Biochemist: The target is a nitroreductase domain-containing protein from Bacteroidota: MNFLELVKARYSARKYAGRSVEIEKLEYIMECVRLAPSAVNFQPWRFKIVTDEPTLKALQQCYKREWLATAPCIIVACTNHEESWHRRADNKDHADIDIAIAVEHLCLAATEQGLGTCWVCNFDASQCSTVLGLPEYIEPAVLIPVGYAEDEPVEKKRKMLNEILF

The starting nanobody, numbered sequentially along its chain, is: EVQLVESGGGQVETGGSLRLSCQASGSLSSMDIVAWFRQRPGKEREFVATIFNERGVKTYGSSVKGRFTISRDNAKSTVYLQMNSLKPEDTAVYYCYADKFIYTSWGQGTQVTVSS

Backbone model:
Amino acid sequence: MNFLELVKARYSARKYAGRSVEIEKLEYIMECVRLAPSAVNFQPWRFKIVTDEPTLKALQQCYKREWLATAPCIIVACTNHEESWHRRADNKDHADIDIAIAVEHLCLAATEQGLGTCWVCNFDASQCSTVLGLPEYIEPAVLIPVGYAEDEPVEKKRKMLNEILF
Amino acid sequence: EVQLVESGGGQVETGGSLRLSCQASGSLSSMDIVAWFRQRPGKEREFVATIFNERGVKTYGSSVKGRFTISRDNAKSTVYLQMNSLKPEDTAVYYCYADKFIYTSWGQGTQVTVSS
């Protein structure tokens, strides 16, 4: 699969088989995440890979849609605000941009491995910190369910190239 | 994979103290997180206390903060939970937890019963 085919194949899966994800696939995915670039190479991220039933159930408390419960694995992508680069001109914290780079590596690597993922952003981050016992400087930024998808991709509508170029 | 075995549970009166121990089959200093969780009757398993090994940072659930203390002895591969000023609401099965990267381990649990 070439890179353009991979980018076309990735979609937001919202129904997963109960089949567990092979550890070797998770290791491969996380190596791809580890190699993601970041501002000044500060790597202001921490990841928790959740496969155990008690923690998966606790994470469901943070998100109201029931389909999340079908995922056999959730990767919790967190920013570390003490490690992030801040732009000098306006002090903008680059942590959210850096985590987005790493998580897109995650999603594309998972797709290459025949797995579905979904970017889940609209969750209760404070509750997530509580159920995982996270320290204050670690913010959960996105939940990424990972598993063998049982739904089908919907045709994606994308702006034309001339609509995203100046 | 690390095997975890809890001990030190039992019955204690309100206001009393108890110390839980969790013996690990391998090095706890190489784990990312070591923690205690509990499951109260009719409730979901919930976070109690965590040590983040990166900096030794400790976090506590709001209902136990100030009363419970997590600690560890790396030489003995043991993590502890000191529980003071115990309340009937602390009655639960207490679980030891450790993780590293994608590998997680749970203990079998130890019962703590706080009588009024």

Structural biologist: Every structure and binding outcome here comes from computation, not measurement.

Biochemist: What happens with F101T and Y103R in the binder's CDR3?

Structural biologist: The variant scores far below the starting design. F101 originally lies against the target's E27, M30 and I49, and Y103 against its I23. The variant cannot be placed reliably. Losing both rings probably strips cover from a largely hydrophobic patch, though neither change is tested alone.

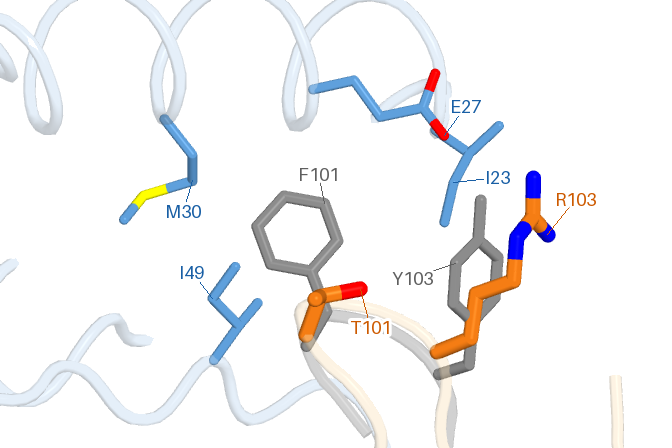
F101T and Y103R near the target's I23, E27, M30 and I49, with old side chains gray, new ones orange and target residues blue. In every panel, a dashed line is a polar contact in that particular model; the text counts only contacts that most of the models share.

Biochemist: And I33L in CDR1 with F101L?

Structural biologist: That is a much poorer predicted binder, with no dependable docking. In the starting design, I33 only grazes the target's K48. Leucine keeps position 101 hydrophobic, but may lack the ring's reach and flat face.

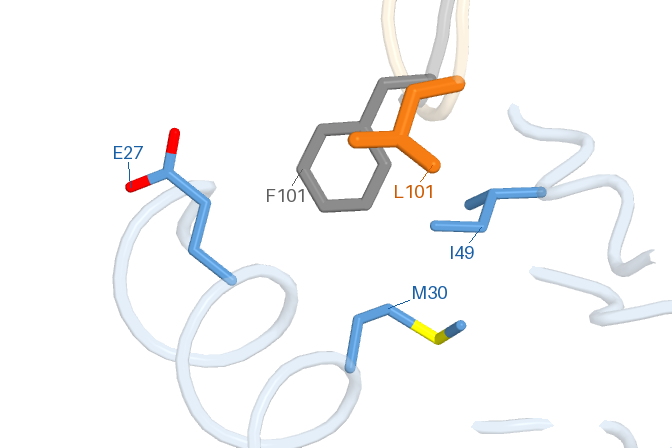
F101L beside the target's E27, M30 and I49.

Biochemist: How about I102Y with Y103H?

Structural biologist: The pair is predicted to be strongly deleterious. I102 normally nestles among the target's I23, L26 and I49, where tyrosine may be too bulky. Histidine offers I23 a smaller, more polar ring. With the binding geometry now uncertain, both explanations are inferences.

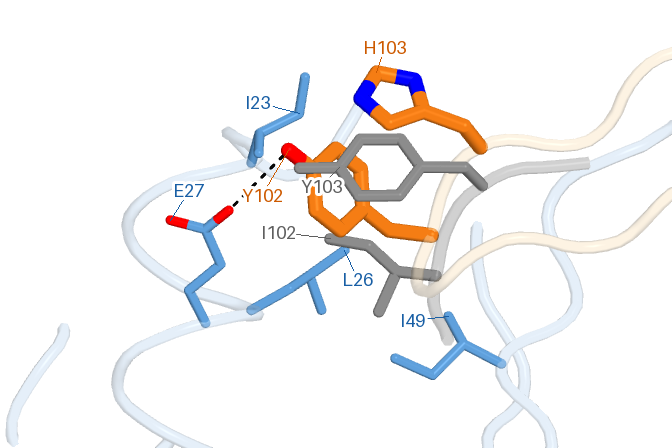
I102Y and Y103H near the target's I23, L26, E27 and I49.

Biochemist: What do F52T and R55V do in CDR2?

Structural biologist: They score far below the starting design, and no clear binding mode emerges. F52 covers the target's loop at G133, L134 and P135, while R55 forms a salt bridge with its E82 and leans on Y137. Short replacements probably cannot span those distances, and valine has no charge to offer.

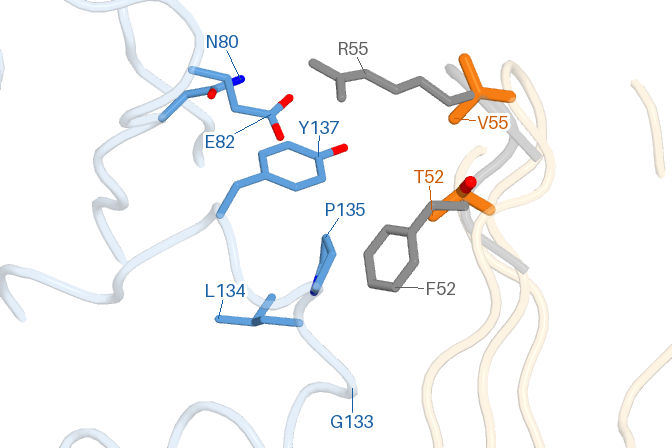
F52T and R55V with the target's E82, G133, L134, P135 and Y137.

Biochemist: And E54Q in CDR2 with Y103S?

Structural biologist: The variant is markedly inferior by the score, with an unresolved position on the target. E54 pairs with the target's R46 but also sits near the like-charged E83, so glutamine would remove both an attraction and a repulsion. Serine would give up the ring against I23.

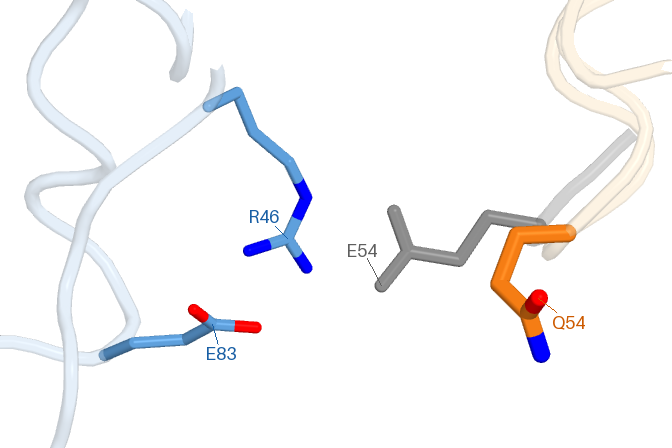
E54Q near the target's R46 and E83, with the variant overlaid on the earlier design's pose.

Biochemist: What about V57T in CDR2 with I102V?

Structural biologist: This also scores far below the starting design. V57 only brushes the target's P135 and Y137, and valine at 102 would offer one carbon fewer to I23, L26 and I49. The variant has no trustworthy pose, and the contacts do not explain so large a fall from such modest changes.

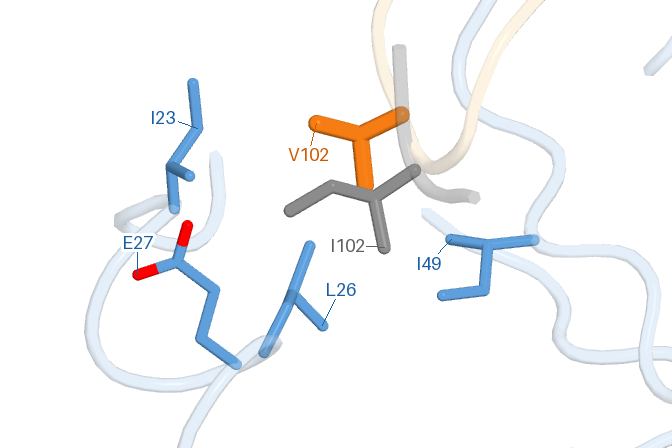
I102V beside the target's I23, L26, E27 and I49.

Biochemist: Suppose we take F52L and I102F.

Structural biologist: That gives a far poorer predicted binder, again without a credible placement. It removes a ring from the target's G133 to P135 loop and puts one among I23, L26 and I49. Both positions stay hydrophobic, which suggests that shape matters at one or both.

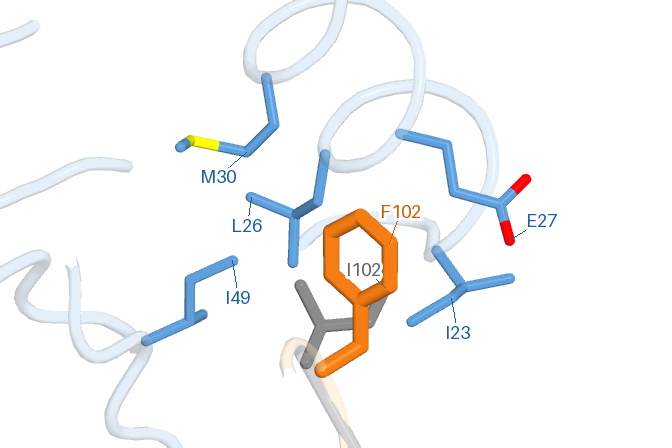
I102F near the target's I23, L26, E27, M30 and I49.

Biochemist: What comes of I33L with Y97K in CDR3?

Structural biologist: The variant is superior by the score, and both changes carry forward as the running best. L33 skims the target's K48, as isoleucine does. Y97's hydrogen bond to K48 disappears, K97 only grazes T55, and the binder's F52 loses contact with L134. These contacts do not account for the gain.

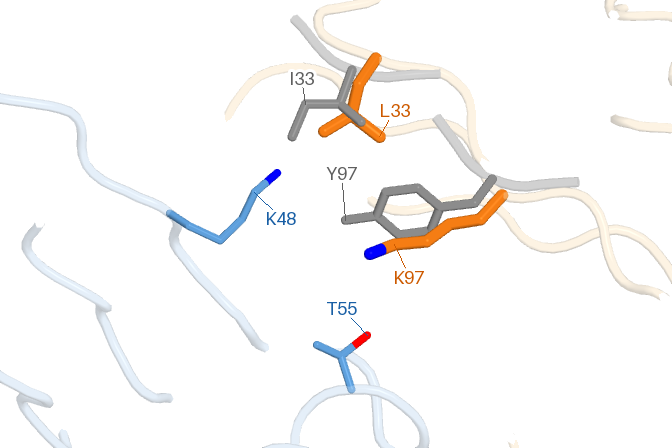
Y97K and I33L with the target's K48 and T55.

Biochemist: On that background, what about T50Y in CDR2 with I102V?

Structural biologist: They are predicted to be severely deleterious, leaving the docking uncertain. T50 has no consistent target contact, but a large ring there might crowd the interface. Valine would also trim the side chain that meets the target's I23, L26 and I49.

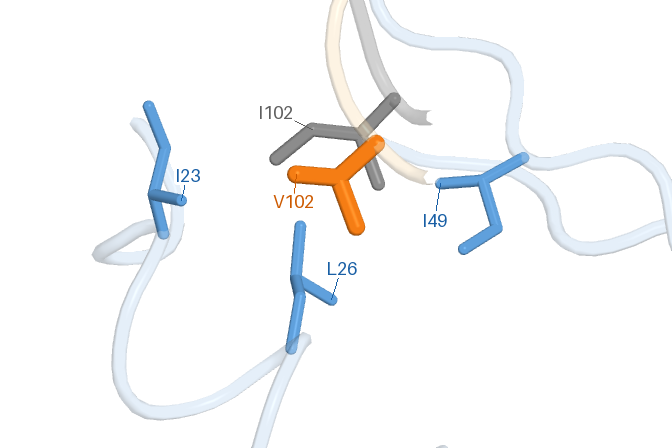
I102V with the target's I23, L26 and I49.

Biochemist: And V57L with T59S, both in CDR2?

Structural biologist: That scores far below the running best. Residue 57 shifts from the target's P135 to Y137. T59 hydrogen-bonds to the backbone of G133 and touches G133 and P135, whereas serine keeps only the packing against G133. The binder's F47 gains contact with T130, but that seemingly cannot offset the looser hold on the loop.

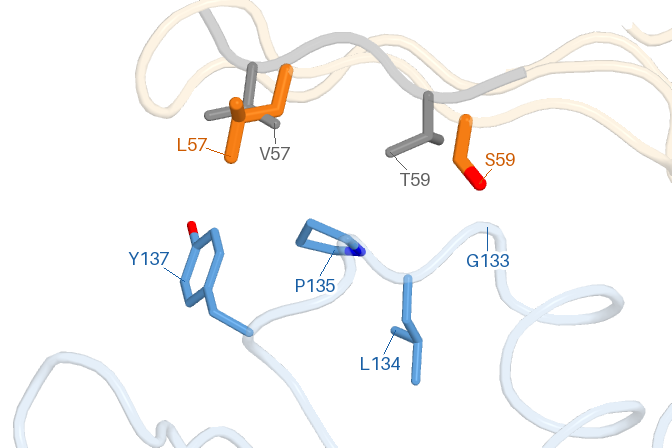
T59S and V57L along the target's G133, L134, P135 and Y137.

Biochemist: What if V57L comes with T59D?

Structural biologist: It is much inferior by the score, and cannot be confidently positioned. Aspartate cannot donate a hydrogen bond to the G133 backbone as threonine can, and its charge may be awkward there. Since both variants share V57L, disturbed packing on P135 could also be responsible.

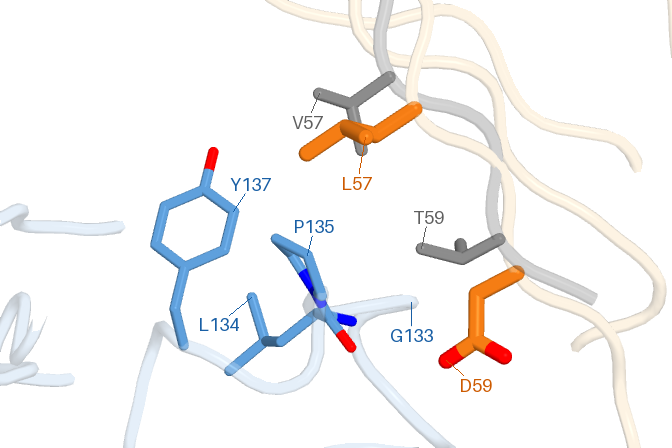
T59D and V57L beside the target's G133, L134, P135 and Y137.

Biochemist: How do R55L and F101R fare?

Structural biologist: They make a poorer predicted binder than the running best. Leucine loses R55's salt bridge with the target's E82 and its contact with Y137. F101 rests on E27 in the running best, and arginine might seem a natural partner for that glutamate, yet neither new side chain settles against the target.

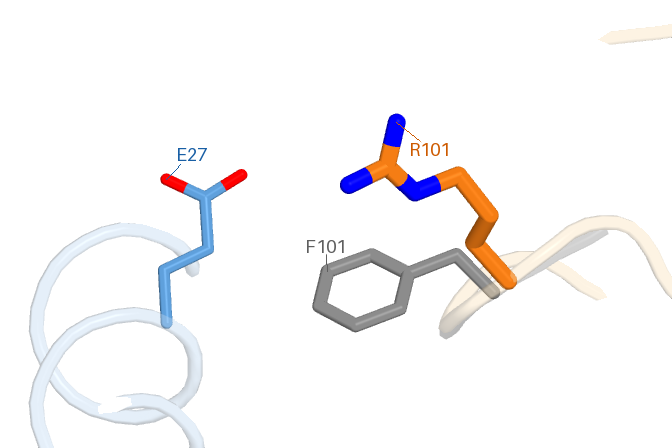
F101R near the target's E27.

Biochemist: And T50S with F101Y?

Structural biologist: These are predicted to be beneficial, and both join the running best. Y101 keeps the ring against the target's E27 and adds a hydrogen bond to it. Unlike threonine, S50 engages G133, touching it and hydrogen-bonding to its backbone. The binder's T59 gives up its own bond to G133 and its contact with P135, while F47 reaches T130 and F52 reaches Y137 and I138. Either change, or both, could drive the gain.

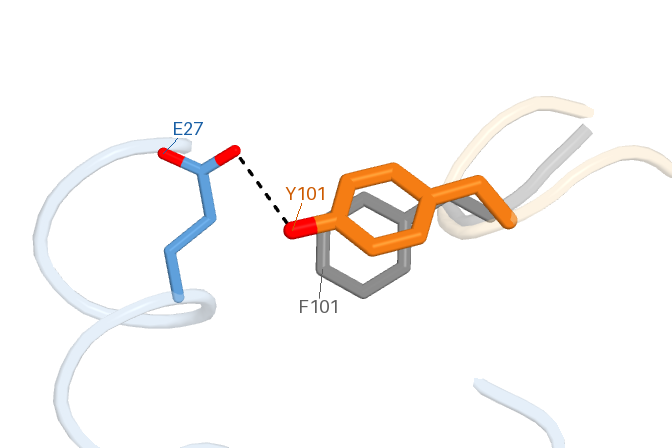
F101Y beside the target's E27.

Biochemist: What do V57T and I102V do on this background?

Structural biologist: They are predicted to be neutral, so the running best stays. Threonine, shaped much like valine, still rests on the target's P135. V102 holds I23 and I49 but loses L26. The same pair scores far below the starting design when made there, so the improved interface may tolerate small losses better.

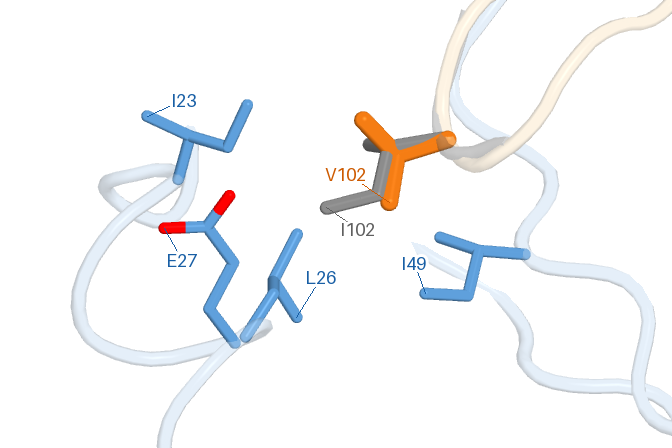
I102V against the target's I23, L26, E27 and I49.

Biochemist: And S50V with D99L in CDR3?

Structural biologist: The variant scores far below the running best. Valine still touches the target's G133 but has no hydroxyl to bond with it. Leucine loses D99's salt bridge with K48 and hardly reaches that lysine. The binder's T59 regains its G133 bond and P135 contact, and V57 meets Y137, but F47 leaves T130 and F52 leaves Y137 and I138. The lost polar pairings are a plausible cause, though their shares cannot be separated.

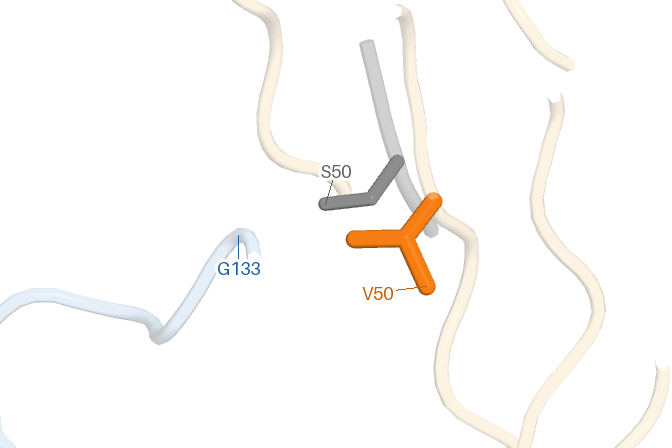
S50V next to the target's G133.

Biochemist: Which design comes out best overall?

Structural biologist: The one carrying I33L, T50S, Y97K and F101Y, which scores above the starting design and has a confidently predicted interface: EVQLVESGGGQVETGGSLRLSCQASGSLSSMDLVAWFRQRPGKEREFVASIFNERGVKTYGSSVKGRFTISRDNAKSTVYLQMNSLKPEDTAVYYCKADKYIYTSWGQGTQVTVSS

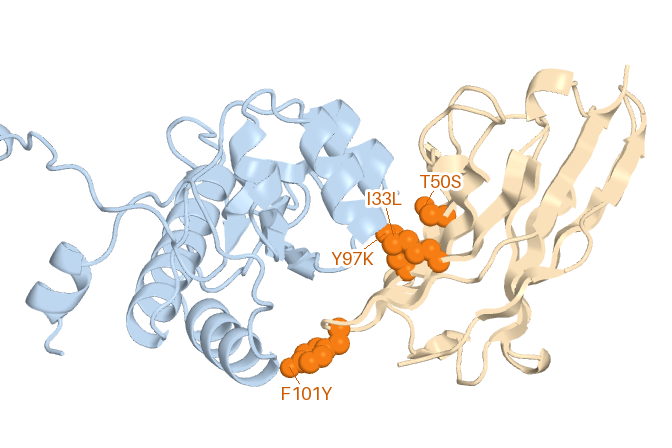
The whole final complex, with the target pale blue, the binder pale orange and side chains that differ from the start as orange spheres.

Biochemist: So what does this target want from a binder?

Structural biologist: In CDR3, the predictions favor an aromatic residue at 101, with tyrosine able to bond to the target's E27. They favor a branched aliphatic side chain at 102 against I23, L26 and I49, and tyrosine at 103 over I23. In CDR2, they favor a small hydroxyl-bearing residue at 50 for the G133 backbone, phenylalanine at 52 across P135, Y137 and I138, and a compact side chain at 57 on P135.

The best design also matches charges, pairing its E44, E54, R55 and D99 with the target's K57, R46, E82 and K48, respectively. Its framework residues F37, F47 and W106 rest on the target's V131, T130 and P54, though framework contacts go untested.

The predictions argue against losing the rings at 52, 101 and 103, adding bulk at 50, 57 or 102, replacing T59 with serine or aspartate, and removing the charges at 54, 55 or 99. Because all changes come in pairs, each single-position preference remains an inference.